Designing a minibinder against a Catenovulum HTH cro/C1-type domain-containing protein

Target sequence: MPNDKYQKDIKKLITNTLDITPKQLNSLVELITLTNQFIHDDKDLNRDLSLLEDLSELDVQDNACMAYCLDKLIDKIEKYESTKNLTPNQKLVILMKQTKTKQKELSHIVPQSIISELVNGKRQLTIRHIKEFAQYFKVDPSFFINT

Starting binder, 94 residues: SLTEEEKEEFRKLLYELFEELEGYKLEKHEIIAAALLTLTYYGDVRFGPNAPIDEDAKEVLYETVYEQGKKQGISQEELDEIVEELKERIKKIQ

The two are predicted to dock like this:
Amino acid sequence: MPNDKYQKDIKKLITNTLDITPKQLNSLVELITLTNQFIHDDKDLNRDLSLLEDLSELDVQDNACMAYCLDKLIDKIEKYESTKNLTPNQKLVILMKQTKTKQKELSHIVPQSIISELVNGKRQLTIRHIKEFAQYFKVDPSFFINT
Amino acid sequence: SLTEEEKEEFRKLLYELFEELEGYKLEKHEIIAAALLTLTYYGDVRFGPNAPIDEDAKEVLYETVYEQGKKQGISQEELDEIVEELKERIKKIQ
């Protein structure tokens, strides 16, 4: 693992945290929490869009911690918006790519021959598939269902 | 889950966190913010930005906060509060 860049980035995030007043630190804990929370539906999206608007009005260029939180929020919103109209099969593929999960790692959930057909879109996910994949990838089943 | 090498890598990052905080009067929310950032950033780099928080990483986090906090003279009561809030925040993230 390339530790030098990784450690440098962490040190920068931490030192920016130390430059913040104690009262601002509690708000920072909340911000870190909110920007890392999963978007389950359009209500969560609207919450995060409002937060993005508020953060966009701040000058975050010299604060690595704030820049990290803003980047997380933007990425989360873009992924939700880009995926909510995708088929359940396409959403499964996206989760596999994001987690670097190979098809054979899912064979204990569904038979090997079925996994290939699901990934290629030749077979529709059943409700049982959605529940088991949601449990495996630790996402809410609504990720696969909502449109 | 993490291999033993991955656990040691994460533990080393947390040791560096507490080393950077050494010499400051540590405020509870400084520790919580820094710990959360280290956990989420480690997960982003290691597993990708949408991967769930690993159970082994959480355990290493809590153990290291207790170990290093005690070395810096933080009371057991305050460490329990810090770890409890970390658990609450991590649950919300998940």

The site is largely helical. The binder's first helix lies along the target's Y6, Q7, I14 and L18. Its second runs past the target's L25, V29 and I32 to Y68 and K72, and its fourth meets the target around T33. Nothing here is measured: all structures and binding effects are computational predictions.

1. What is F10Y/T40N/R89Y likely to do to binding? Likely enhance it, and this variant becomes the running best. In the binder's second helix, N40 keeps threonine's hydrogen bond to the target's Y68 and adds one to N36. In the fourth, Y89 gives up arginine's salt bridge to the target's E30, instead lying against L25 and V29 and hydrogen-bonding to N26. Binder Y10 makes no lasting contact. Both new interactions suit a mixed polar and greasy surface, but neither is tested alone.

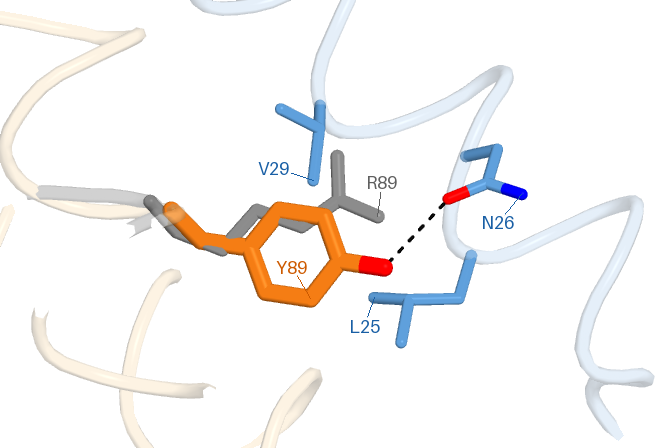
R89Y beside target L25, N26 and V29, with the old side chain gray, the new one orange and the target's residues blue. Each close-up shows one of several predicted models, with close polar atoms joined by dashes; some don't hold up in repeat predictions, and the text doesn't count them.

2. Is L13Y/E20K/A51E predicted to retain less affinity than the running best? Yes, far less, and no reliable complex emerges. In the running best, binder L13 touches the target's Y6, E20 pairs with its K11, and the loop residue A51 meets its T99. Placing lysine opposite K11 may cause repulsion, though the other substitutions could also be responsible.

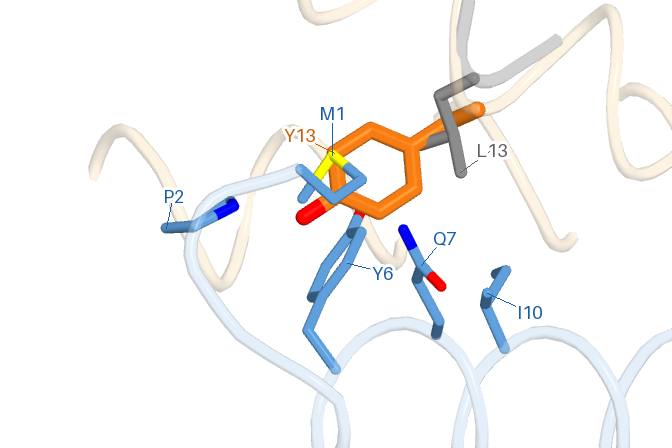
L13Y overlaid on the earlier pose, near target Y6, Q7 and I10.

3. How is L37I expected to compare with the running best? About the same, so L37 stays. This second-helix position keeps the target's C65 and Y68 while exchanging L28 for L13. The hydrophobic patch seems to accept either isomer.

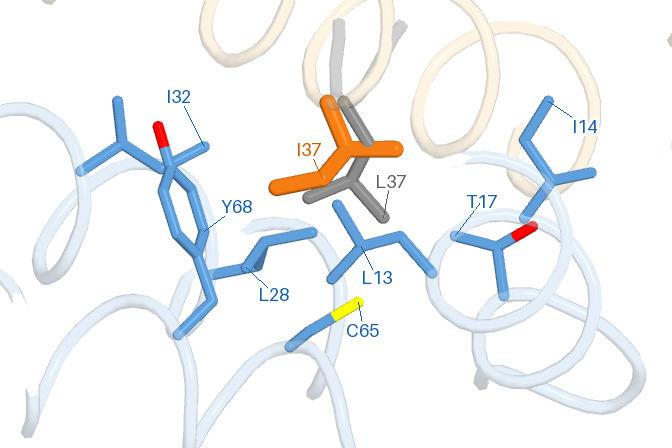
L37I among target L13, L28, C65 and Y68.

4. Would I93P be a predicted gain or loss for binding? A large loss, with no dependable pose. Near the end of the binder's fourth helix, I93 rests on the target's I32 and makes a backbone hydrogen bond to N36. Proline shortens the side chain and constrains the backbone, so it may disturb both.

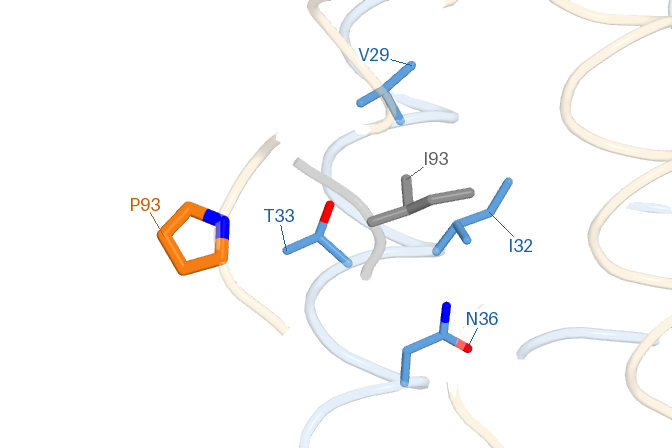
I93P overlaid on the earlier pose, near target I32, T33 and N36.

5. What is L21K/N40V/Y89R likely to do to binding? Likely diminish it, and the binder shifts. In the first helix, K21 keeps the target's L18 but loses I14. V40 touches the target's N36 and Y68 but cannot hydrogen-bond through its side chain. R89 regains the salt bridge to the target's E30, which apparently does not offset the combined losses.

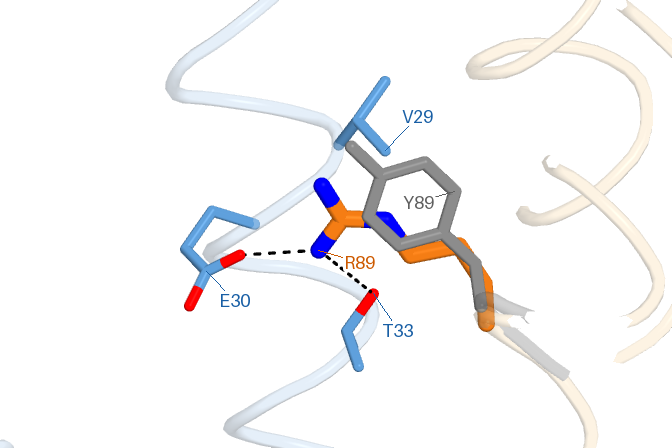
Y89R beside target V29, E30 and T33.

6. Is E20D/L21F/A33F predicted to hold less affinity than the running best? Yes, much less, and the binder cannot be placed with confidence. Aspartate shortens the reach toward the target's K11, while phenylalanines add bulk where binder L21 meets the target's I14 and L18 and binder A33 meets its T17 and I20. Crowding is plausible, but no single cause is isolated.

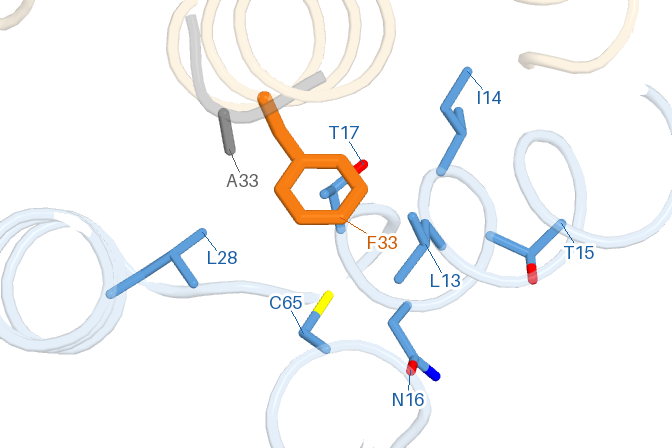
A33F overlaid on the earlier pose, near target I14, T17 and L28.

7. How is L21Y expected to compare with the running best? Likely worse. Tyrosine still reaches the target's I14 and L18, but binder L17 loses the target's I10 and binder T38 loses I14. The larger ring may loosen the packing around it.

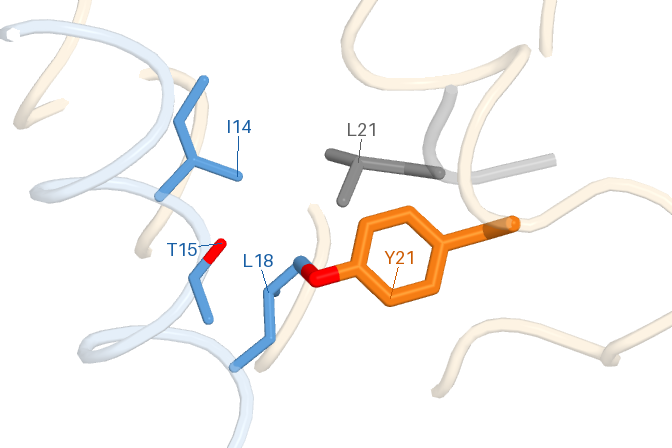
L21Y beside target I14, T15 and L18.

8. Would L17K/F47Q/N50P be a predicted gain or loss? A heavy loss, leaving no trustworthy pose. Lysine brings charge to where binder L17 touches the target's I10. Proline removes the loop residue N50's hydrogen bond to the target's Q98, while binder F47 only grazes Q98 to K100 beforehand. A buried charge or a stiffened loop could each be costly.

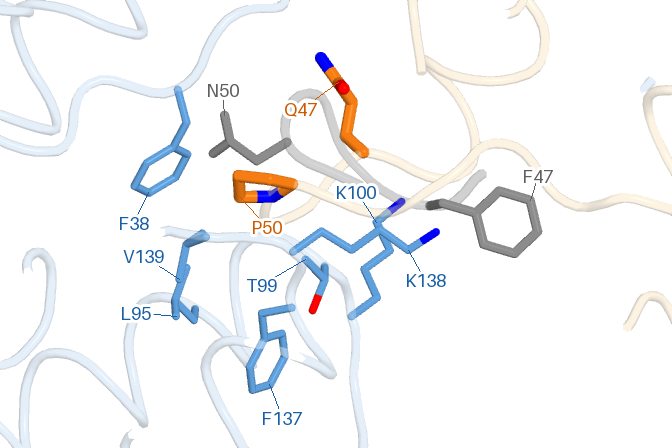
N50P and F47Q overlaid on the earlier pose, near target F38, T99 and K100.

9. What is E20I likely to do to binding? Likely diminish it sharply. Isoleucine touches the target's K11 and I14, but the salt bridge to K11 disappears and the pose moves. Binder L17 and L21 lose hydrophobic contacts, and binder H29 loses its hydrogen bond to the backbone of target I20. The cost may lie in this wider rearrangement as much as in the missing charge.

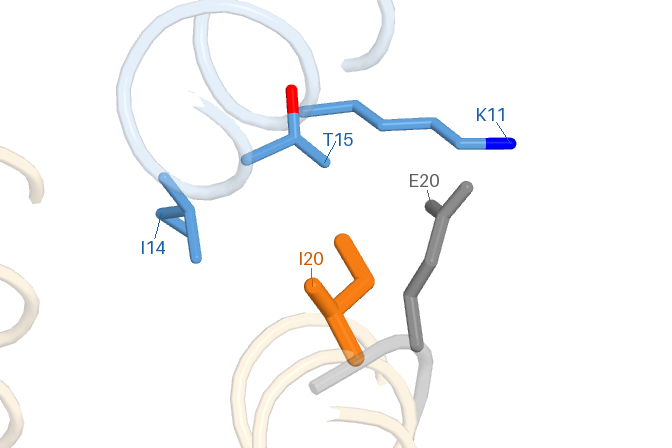
E20I beside target K11, I14 and T15.

10. Is T38M/Y42M/K92Y predicted to retain less affinity than the running best? Yes, far less. In the second helix, M38 keeps the target's I14 but loses I10, and M42 drops tyrosine's faint contact with the target's Y6. In the fourth, Y92 only brushes the target's T33, whereas lysine lies against V29 and makes a backbone hydrogen bond to T33. The salt bridge from binder E20 goes too, so the damage appears widespread.

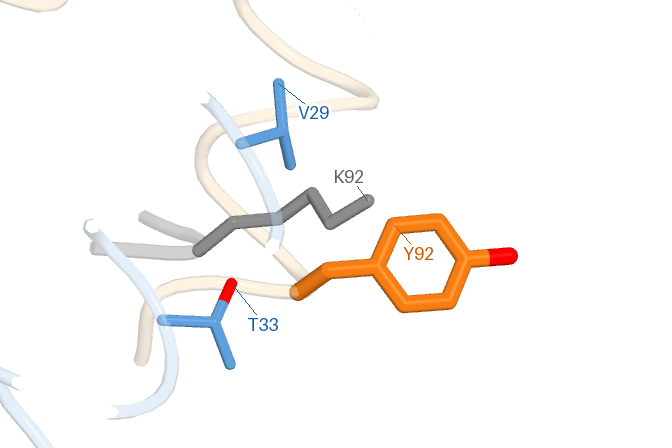
K92Y beside target V29 and T33.

11. How is E20R/L21Q/Y89D expected to compare with the running best? Far worse, with no convincing complex. Arginine faces the target's positive K11, glutamine brings polarity to its I14 and L18, and aspartate removes the ring from its L25 and V29. Any of these mismatches could contribute.

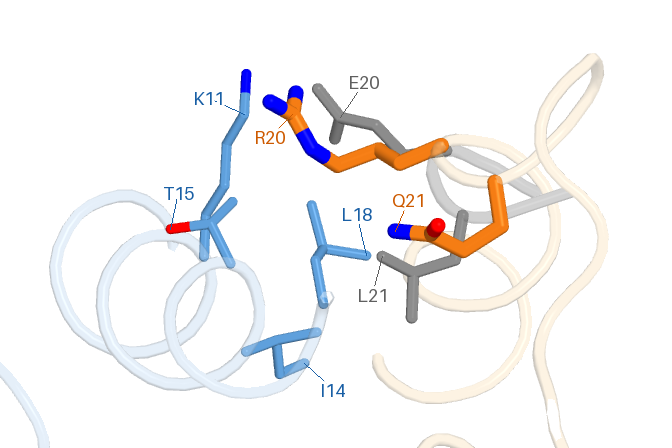
E20R and L21Q overlaid on the earlier pose, near target K11, I14 and L18.

12. Would L17A/V45P/K92Q be a predicted gain or loss? A large loss, and the pose is uncertain. Alanine trims the side chain touching the target's I10. Proline may distort the second helix where binder V45 meets the target's Y6 and K100, and glutamine replaces the lysine lying on the target's V29. Their shares cannot be separated.

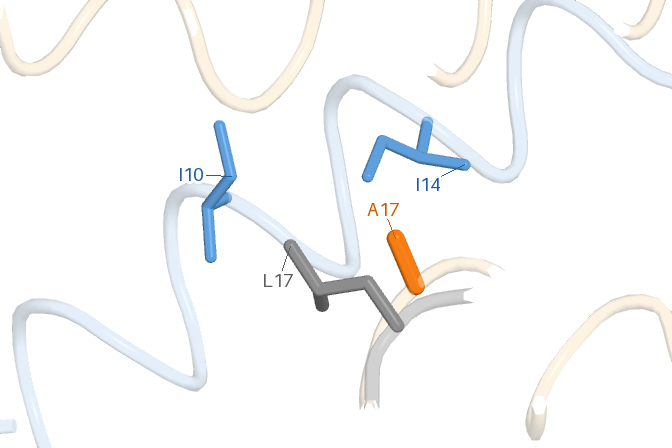
L17A overlaid on the earlier pose, near target I10 and I14.

13. What is T38D/P49E/Y89K likely to do to binding? Likely weaken it greatly. Binder D38 gains a hydrogen bond to the target's Y6 but loses I14, and the loop's E49 sits near the like-charged target D75. Binder K89 pairs with the target's E30 but gives up L25 and N26. As in step 5, that salt bridge does not rescue the variant.

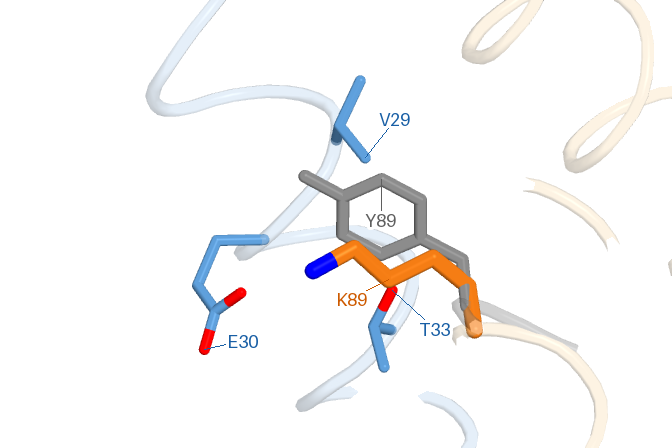
Y89K beside target V29, E30 and T33.

14. Is A33I predicted to retain less affinity than the running best? No, it holds more, and it is carried forward. In the second helix, alanine touches the target's T17 and I20, whereas isoleucine reaches I20, L25 and L28. Binder Y24, L26 and H29 also gain contacts, although L21, L37 and T38 lose some. The branched side chain probably fills a hydrophobic hollow that alanine leaves partly empty.

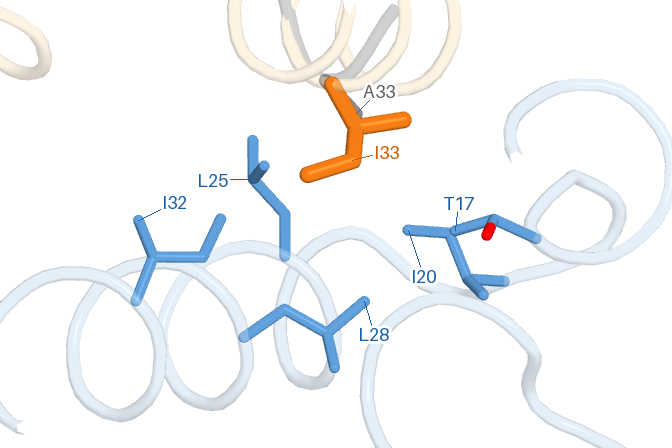
A33I among target T17, I20, L25 and L28.

15. How is E20Y expected to compare with the running best? About the same, so E20 stays. Tyrosine lies against the target's K11 without a salt bridge, and binder Y41 gains a hydrogen bond to the target's D9. The charge pair thus seems dispensable, at least with I33 present. Isoleucine in step 9 may have suffered from its shape or from the earlier background, which the contacts cannot settle.

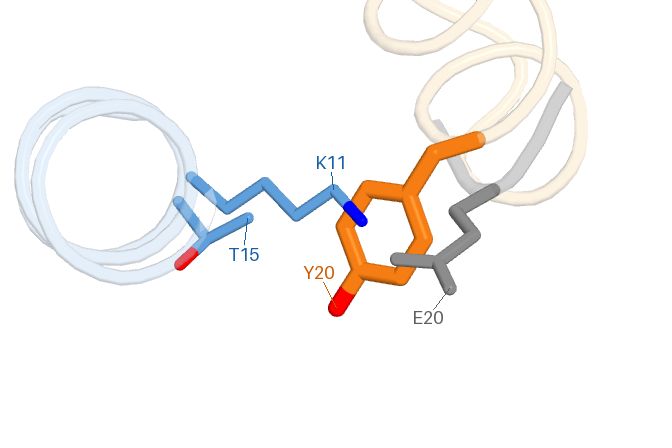
E20Y beside target K11 and T15.

The best design overall is F10Y/A33I/T40N/R89Y, predicted with a confident interface to bind far better than the start.

Final sequence: SLTEEEKEEYRKLLYELFEELEGYKLEKHEIIIAALLTLNYYGDVRFGPNAPIDEDAKEVLYETVYEQGKKQGISQEELDEIVEELKEYIKKIQ

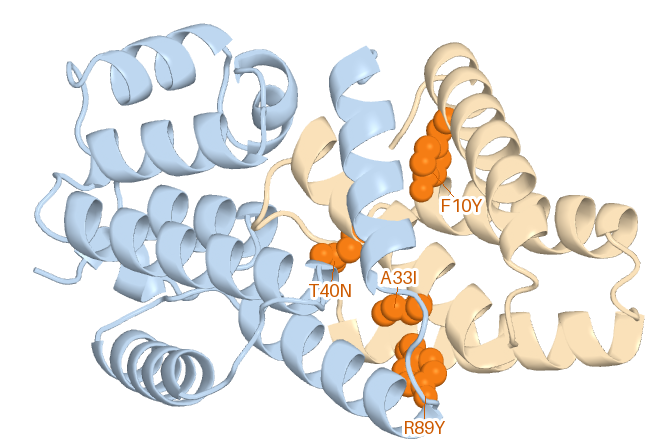
The final complex, with the target pale blue, the binder pale orange and the side chains that differ from the start as orange spheres.

The predictions favor an aliphatic core: isoleucine at binder position 33 against the target's I20, L25 and L28, leucine or isoleucine at 37 against C65 and Y68, and leucine rather than tyrosine at 21 beside I14. Binder position 20 takes glutamate or tyrosine against the target's K11. Asparagine at 40, bonding to the target's N36 and Y68, and tyrosine at 89, covering L25 and V29, are favored as part of a group. Binder H29, Y41 and D44 also carry the modelled interface, though they are never varied.

The predictions disfavor isoleucine at binder position 20 and proline at 93. More tentatively, because these changes come only in combinations, they argue against positive charge facing the target's K11, charged residues on its hydrophobic patches, and trading binder Y89 for a salt bridge.